Antibody Fv substitutions against a DUF4329 domain-containing protein

The target is the DUF4329 domain-containing protein from Dehalococcoides mccartyi. Its sequence: MEREIGVLICKSHQGRLSAGPPAHGDRDSVKVPVKCPAGTDPVALWHTHPSGSLRLSSTDVQTGKDHQIPYICVSNGKKGSTRCYKIKRD
The starting antibody Fv, with heavy chain (H:) and light chain (L:) numbered sequentially: VH: EVKLQESGGGLVQPGGSMKLSCVASGFTFSDNGMSWVRQSPEKGLEWVAEIDTEEIDYATHYAESVKGKFIISRDDSKSRLYLQMNSLRAEDTGIYYCVLETVDEDAKTYWGQGTSVTVSS VL: DIQLTQSPAFMAASPGEKVTITCSVSSSLGLSYLHWYQQKSETSPKPWIYGNSNLESGVPVRFSGSGSGTSYSLTISSMEAEDAATYYCQQYLLPQWTFGGGTKLEIK

Predicted structure:
């Protein structure tokens, strides 16, 4: 069974992006450590959809809101296409 | 058949403004985010801006080089994408393409033919 | 910001020669894939290779894509006149699409 892969993306004050270690199993970002190295801030949760769809799900939106992460990014693992969605905070 | 057709380009003086339009057909326009990509001899292909769907409040995103100068917008009832370009400078010269990447599992990318913008005295 | 560096910027090849074009990424984000576009004069770019190594429909099998992490290449096993074009690599590098500078390939 193909599992989802998720990664936390961090951004330095100079704009440099870095990625945390991949997490497997589901799209719930609670299981992905939402902690960036010193001098960087979380900017995105980046994950795959097993279906290959790039559509943003309600679960994806709630994850972004729960962790106050500005972007949720989705990749089509087969084609490698990626789309990032800006999440508004409540 | 997906079709994207840009218009509105032309010659404009530095400091001027111009509004580009893209007419879309062959897919459900309101279900898809849309983008502008430009091309110049000096910089090659450069992503410019994107706008998402009503479901996420038409969220927009801009390249740093055009923030504060360009405004992307859409009219779902007319299946049209727009790019308002202000404070134009020579480096904004190029061919501007309307681009669609579908969000289904096929994730296909479609490009219009482009409209030419020249910023020159 | 992350840059895609294509090499060479220009090359010419005789019919039948093997052509290799490279694209380097300053860092890898793990989930990003590299895509290639072909562009001929006076036309819009065409998707050519997606997901590092998969040919778009209609692309001749003499084309291949390879690479991972920070280093990628497009290879033409045997150059043909119709392959003369500019090739661009592209990756999605939050929050935008980022393109390489392009490689102009001509036929000798």
Every structure and outcome below was computed, not measured: each is a prediction that rests on how a model judged the interface.

1. The first mutant carried L:Y33I, in CDR-L1. It was far less likely to bind, by the model, so the parent sequence stayed as it was. In the parent, the L:Y33 side chain packed on the target's G80. With isoleucine, the model settled on no reliable placement, so no replacement contact can be read. Isoleucine lacks tyrosine's aromatic ring and hydroxyl, and that loss may be the reason.

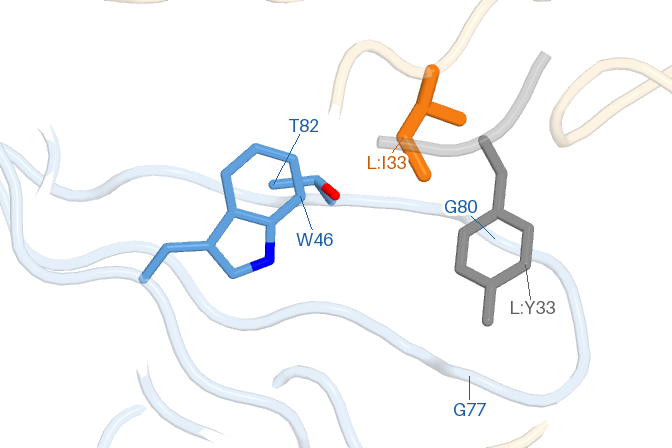
Close-up of L:Y33I near the target's W46, G77, G80 and T82, with the old side chain in gray, the new one in orange and the target's residues in blue. Dashes in these pictures mark polar contacts in a single prediction; the description keeps to bonds found in a majority of the models.

2. The next mutant had L:L31F, also in CDR-L1. Predicted binding was about unchanged, and the substitution was not carried forward. L:L31 packed on the target's V7 and W46, and phenylalanine packed on the same pair. Both side chains are apolar, which probably explains the tie. Elsewhere, the salt bridge between H:E50 and the target's R83 disappeared, without a clear penalty.

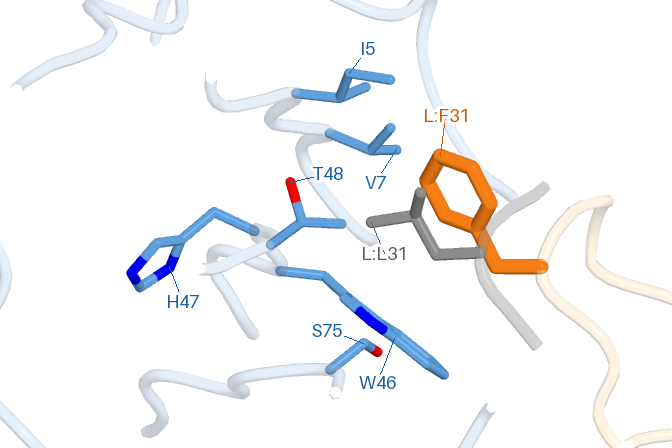
Close-up of L:L31F near the target's I5, V7, W46, H47, T48 and S75.

3. L:L94Y changed a leucine in CDR-L3. The substitution was predicted to diminish binding greatly, and the parent sequence was kept. L:L94 had packed on the target's V43, A44, Y71 and C84, a largely apolar patch. The mutant's interface could not be modelled with confidence. Tyrosine is bulkier and carries a polar hydroxyl, so it may suit this patch poorly.

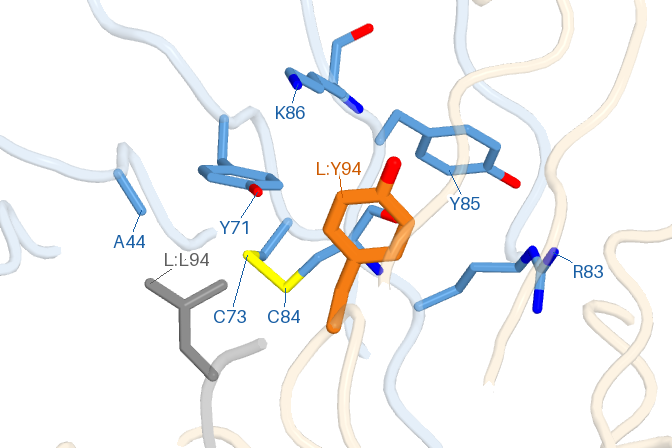
Close-up of L:L94Y, laid onto the parent's pose, near the target's A44, Y71, C73, R83, C84, Y85 and K86.

4. In CDR-H3, the mutant carried H:A107V. It was expected to be a stronger binder, and H:V107 entered the parent sequence. H:A107 had made only slight contact with the target's L54, N76 and S81, whereas valine packed on L54 and N76. The larger apolar side chain plausibly gave more contact here. Around it, H:E105 shifted its packing from the target's G52 to S51, L:L93 came to pack on L17, and the H:E50 salt bridge with R83 was lost.

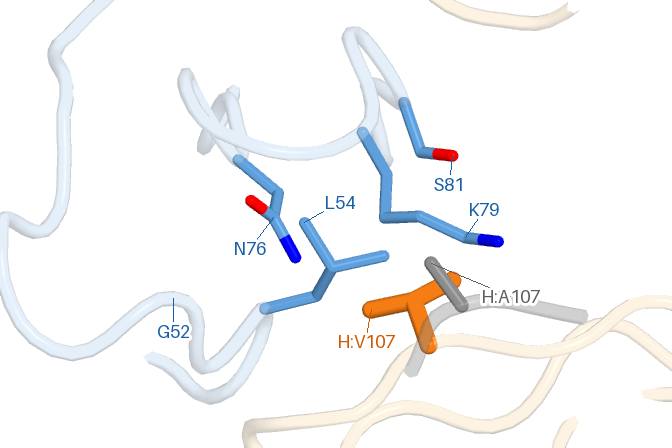
Close-up of H:A107V near the target's G52, L54, N76, K79 and S81.

5. H:V103D put an acidic residue in CDR-H3. The mutant was less likely to bind, by the model, and was set aside. H:V103 had packed on the target's L54, R55 and R83, while its backbone hydrogen-bonded to S53 and L54. Aspartate gained a salt bridge with the target's R55 and side-chain hydrogen bonds to the backbone of L54 and R55, but the parent's backbone bonds were gone. So was the hydrogen bond from L:H35 to the backbone of G80. A charged group beside the apolar L54 may have cost more than the salt bridge returned.

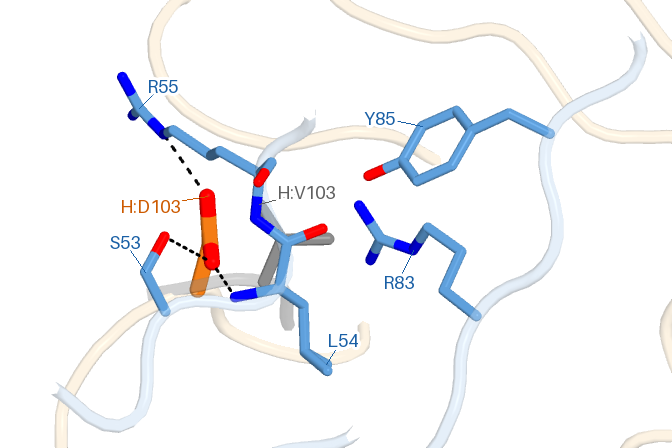
Close-up of H:V103D near the target's S53, L54, R55, R83 and Y85.

6. The same position was then given threonine, H:V103T. This substitution was predicted to boost binding, and it joined H:V107 in the parent sequence. The backbone hydrogen bonds to the target's S53 and L54 remained, as did packing on L54. Packing on R55 and R83 gave way to a hydrogen bond with R55. Threonine is about valine's size but has a hydroxyl, so it could add a polar contact without adding charge. H:V107 also came to pack on the target's S81, and L:Y33 on G77.

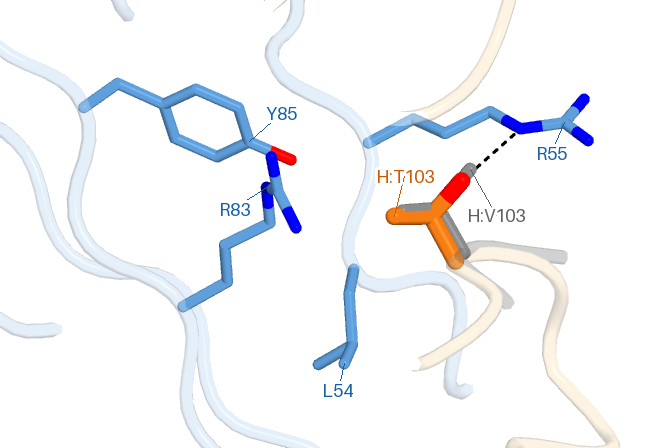
Close-up of H:V103T near the target's L54, R55, R83 and Y85.

7. Three heavy-chain substitutions were made together: H:D52Y in CDR-H2, with H:T102Y and H:E105N in CDR-H3. Together they were predicted to destabilize the complex severely, and none was kept. H:D52 had formed a salt bridge with the target's R83. H:T102 only grazed L54, while H:E105 packed on G52 and hydrogen-bonded through its backbone to N76. The model gave no dependable position for the new residues. Tyrosine cannot replace aspartate's negative charge opposite R83, a likely part of the problem, but the trio does not show which change mattered most.

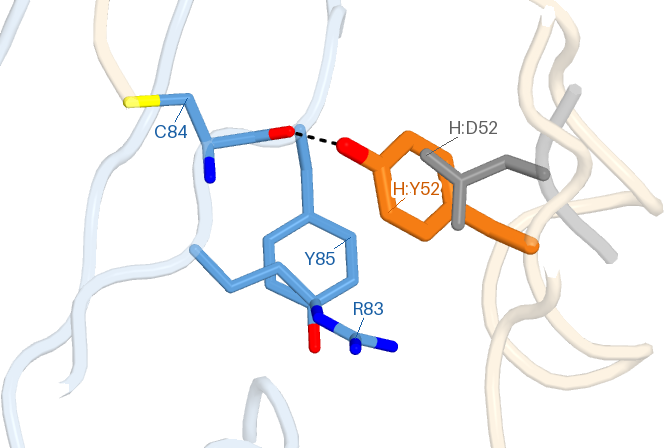
Close-up of H:D52Y near the target's R83, C84 and Y85.

8. Another CDR-H3 trio followed: H:E101M, H:T103D and H:E105Y. The mutant was expected to be a much weaker binder, and the parent sequence stood. H:E101 had made light contact with the target's L54, S81, T82 and R83. H:T103 and H:E105 had the contacts described above, including the hydrogen bond between H:T103 and R55. None of the replacements was placed reliably. Aspartate had also fared worse than valine at H:103 when tested alone, so it may have contributed here, though the three effects cannot be separated.

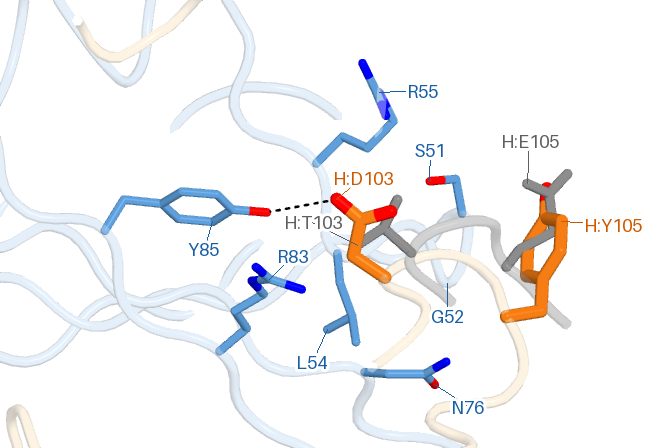
Close-up of H:T103D and H:E105Y near the target's S51, G52, L54, R55, N76, R83 and Y85.

9. H:I56M was a single substitution in CDR-H2. By the model, this mutant was far less likely to bind, and isoleucine was retained. Yet H:I56 had packed on the target's Y85, and methionine packed on both Y85 and L56. Some contacts elsewhere were lost, among them a hydrogen bond from L:Y92 to the backbone of C84 and packing of H:V107 on K79. These changes do not readily explain so large a drop.

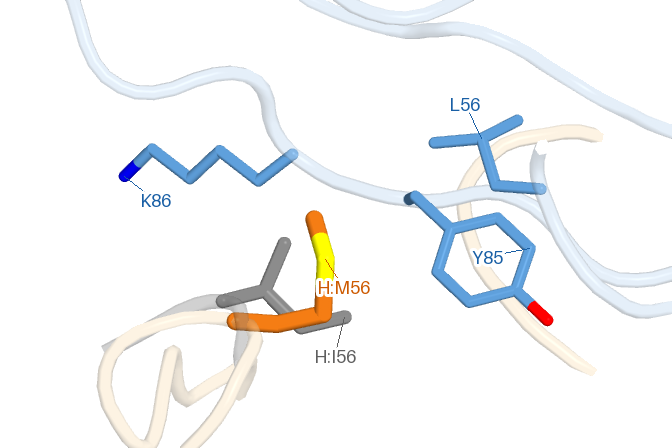
Close-up of H:I56M near the target's L56, Y85 and K86.

10. This mutant combined H:T103L in CDR-H3 with L:Y50H in the light-chain framework and L:G51R in CDR-L2. The set was expected to hurt binding badly, and the parent sequence was unchanged. L:Y50 had packed on the target's K79, and L:G51 lay lightly against K79 and G80. H:T103 had its backbone bonds and its link to R55. No trustworthy arrangement emerged for the new side chains. Arginine would bring positive charge close to the positively charged K79, one plausible source of trouble among three.

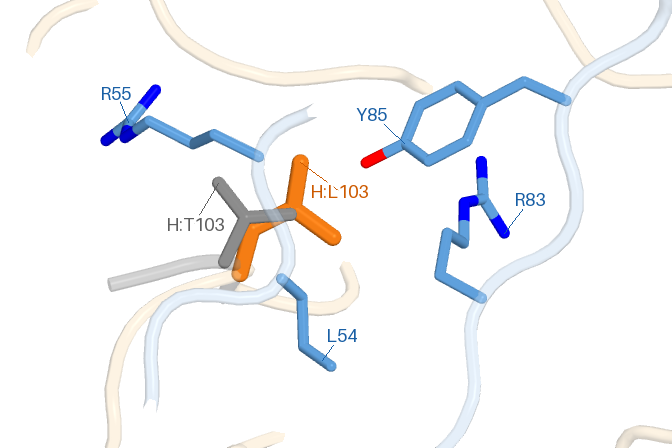
Close-up of H:T103L near the target's L54, R55, R83 and Y85.

11. H:D106W and H:V107Y in CDR-H3 were joined by L:Y92M in CDR-L3. The combination was predicted to diminish binding greatly, so it was dropped. H:D106 had formed a salt bridge with the target's K79. H:V107 packed on L54, N76, K79 and S81, and L:Y92 packed on T82 and C84 while its side chain hydrogen-bonded to the backbone of C84. The model found no secure home for the replacements. Losing the charge pair with K79 may have hurt, but the blame cannot be divided.

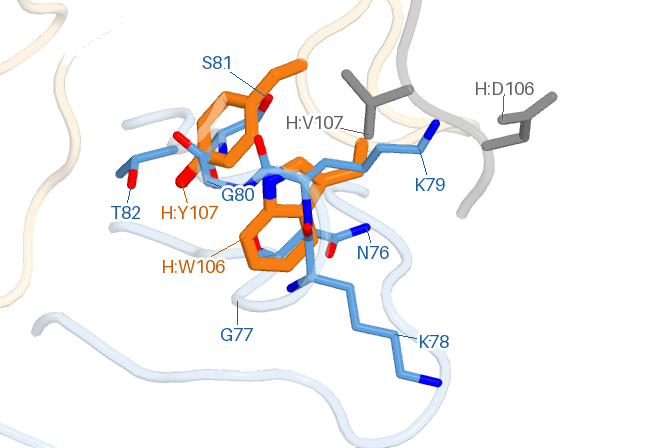
Close-up of H:V107Y and H:D106W, laid onto the parent's pose, near the target's N76, G77, K78, K79, G80, S81 and T82.

12. Here H:D57W in CDR-H2, H:E101Q in CDR-H3 and L:S32F in CDR-L1 were made together. The trio was predicted to stabilize the complex, and all three entered the parent sequence. H:D57 gave up a salt bridge with the target's K88, and tryptophan packed instead on K65, I87 and R89. L:S32 had no steady contact, whereas phenylalanine packed on I9, T82 and C84. H:Q101 touched only R83, and lightly. The added aromatic surface may explain the gain, but no substitution was tested alone. The salt bridge between H:D106 and K79 was also lost.

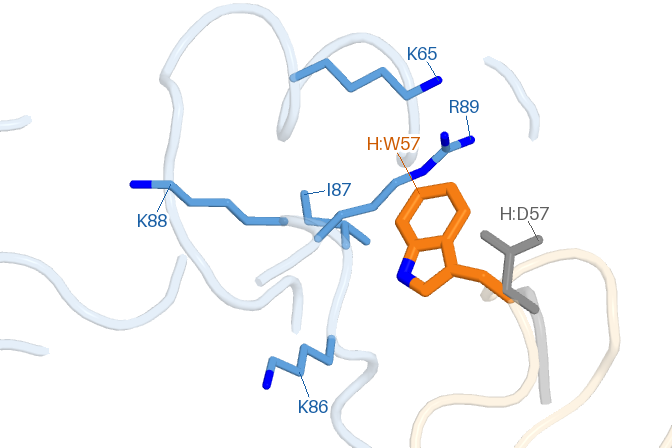
Close-up of H:D57W near the target's K65, K86, I87, K88 and R89.

13. Three light-chain substitutions came next: L:L31W in CDR-L1, L:N54L in CDR-L2 and L:L94V in CDR-L3. The mutant was much less likely to bind, by the model, and was not carried forward. L:L31 now packed on the target's V7, I9 and W46, with backbone hydrogen bonds to W46 and T82. L:L94 packed on V43, Y71 and C84, while L:N54 only brushed K78 and K79. The new interface was left unresolved. Tryptophan may be too large for a site that accepted phenylalanine, though the other two changes cloud that reading.

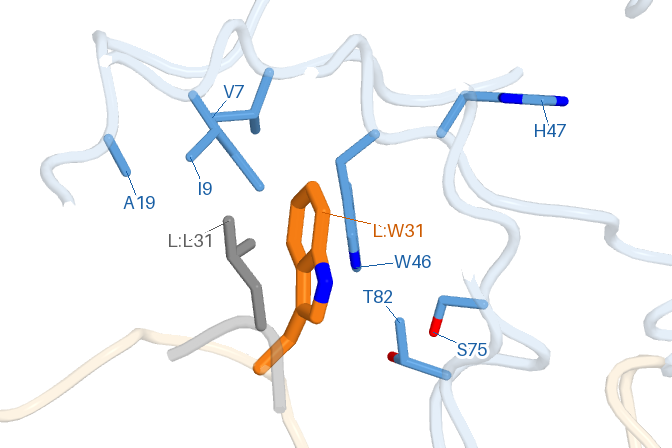
Close-up of L:L31W, laid onto the parent's pose, near the target's V7, I9, A19, W46, H47, S75 and T82.

14. L:L94M tested the CDR-L3 leucine alone. It made almost no difference to predicted binding, and leucine stayed in the parent sequence. Methionine kept the packing on the target's Y71 and C84 and exchanged V43 for A44, while L:L29 gained packing on A19. Leucine and methionine are both apolar and similar in size, which fits the near-equal result.

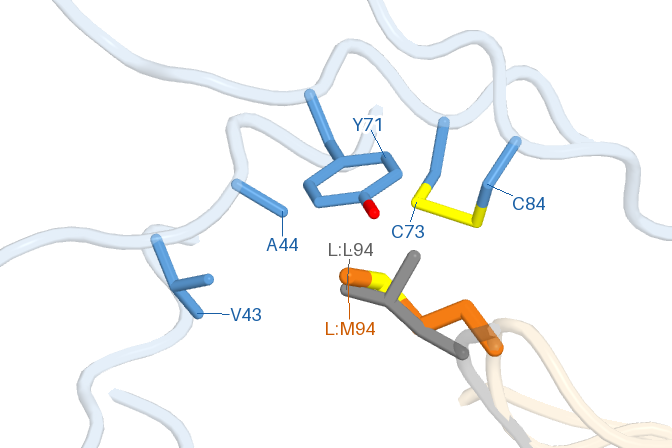
Close-up of L:L94M near the target's V43, A44, Y71, C73 and C84.

15. H:G33A in CDR-H1 was combined with L:L93V and L:L94H in CDR-L3. A far weaker binder was expected, and the parent sequence remained. H:G33 had only skimmed the target's R83, L:L93 packed on L17, and L:L94 packed on V43, Y71 and C84. The replacements had no well-defined modelled contacts. Histidine is more polar than leucine and may fit the apolar patch less well, but the other two substitutions could also have contributed.

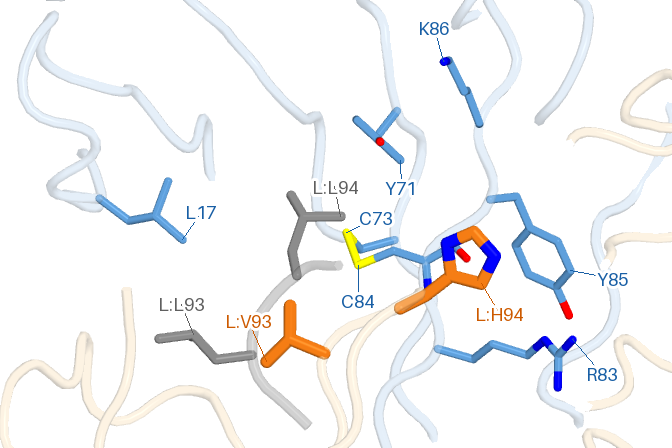
Close-up of L:L94H and L:L93V, laid onto the parent's pose, near the target's L17, Y71, C73, R83, C84, Y85 and K86.

16. H:T103I in CDR-H3 was paired with L:Y92F and L:P95A in CDR-L3. The outcome was level with the parent sequence, which was kept. Isoleucine still packed on the target's L54, R55 and R83, but lost one backbone bond, to R55. L:F92 lacked the hydroxyl and kept only faint contact with T82, while L:A95 packed on C84. Salt bridges appeared from H:E50 to R83 and from H:D104 to R55, while H:H61 no longer packed on Y71. Gains and losses may have cancelled out.

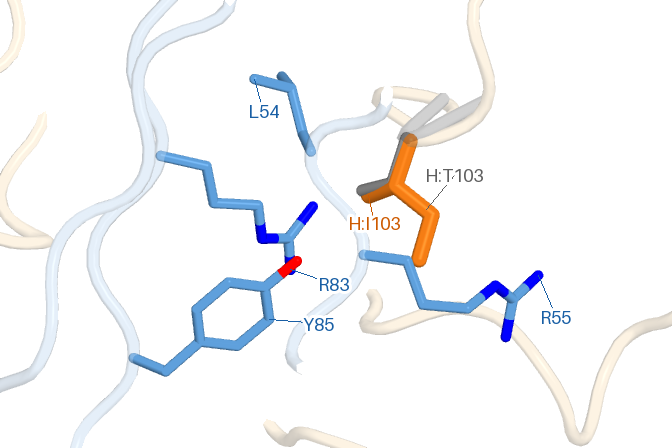
Close-up of H:T103I near the target's L54, R55, R83 and Y85.

17. The last mutant carried L:L31P in CDR-L1. This substitution was predicted to destabilize the complex strongly, and leucine was retained. L:L31 had packed on the target's V7, I9 and W46 and formed backbone hydrogen bonds to W46 and T82. The model offered no firm pose for proline. Proline restricts the backbone, a likely liability where the backbone itself makes contacts.

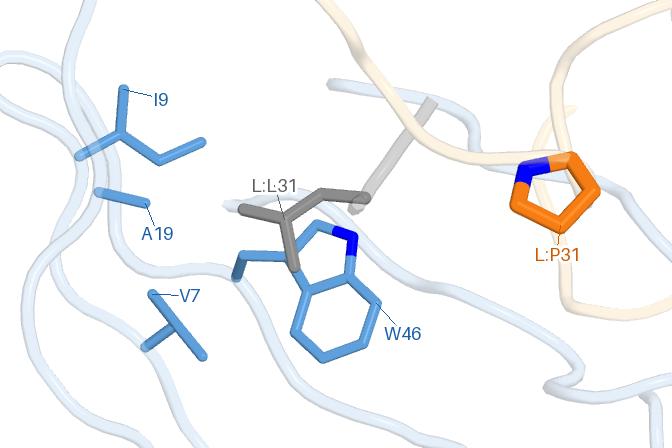
Close-up of L:L31P, laid onto the parent's pose, near the target's V7, I9, A19 and W46.

The strongest predicted binder was therefore the mutant from paragraph 12, which carries H:D57W, H:E101Q, H:V103T, H:A107V and L:S32F. By the model, it is far more likely to bind than the starting antibody.

Final sequence: VH: EVKLQESGGGLVQPGGSMKLSCVASGFTFSDNGMSWVRQSPEKGLEWVAEIDTEEIWYATHYAESVKGKFIISRDDSKSRLYLQMNSLRAEDTGIYYCVLQTTDEDVKTYWGQGTSVTVSS VL: DIQLTQSPAFMAASPGEKVTITCSVSSSLGLFYLHWYQQKSETSPKPWIYGNSNLESGVPVRFSGSGSGTSYSLTISSMEAEDAATYYCQQYLLPQWTFGGGTKLEIK

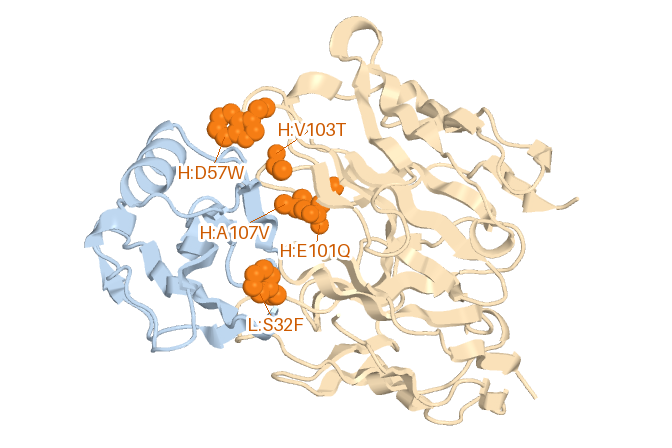
The whole final complex, with the target in pale blue, the binder in pale orange and the side chains that differ from the start as orange spheres.

What this target wants from a binder

On the light chain, the predictions favor apolar side chains of moderate size at L:31 and L:94. Leucine served at both, phenylalanine was tolerated at L:31 and methionine at L:94. Proline at L:31 and tyrosine at L:94 are best avoided. Tyrosine is favored over isoleucine at L:33, where the final model shows it packing on the target's G80, S81 and T82 and hydrogen-bonding to S75 and the backbone of G77.

On the heavy chain, H:103 sits against the target's L54 and R55. Threonine was preferred to valine and aspartate was disfavored, so a small, uncharged side chain able to hydrogen-bond looks suitable. Isoleucine also appeared in a mutant that held level, so the hydroxyl may not be essential. At H:107, valine improved on alanine beside L54. Isoleucine is favored over methionine at H:56, although the contacts do not show why.

Other lessons are less certain because the substitutions came together. Aromatic residues at H:57 and L:32 accompanied a predicted gain, with tryptophan lying along K65, I87 and R89 and phenylalanine against I9, T82 and C84. An acidic residue at H:52 is a sensible match for the target's R83, but its replacement was tried only within a trio that failed in the model. Nor is charge pairing a goal in itself: aspartate at H:103 gained a salt bridge and still ranked lower, while the trio with H:D57W lost one and ranked higher.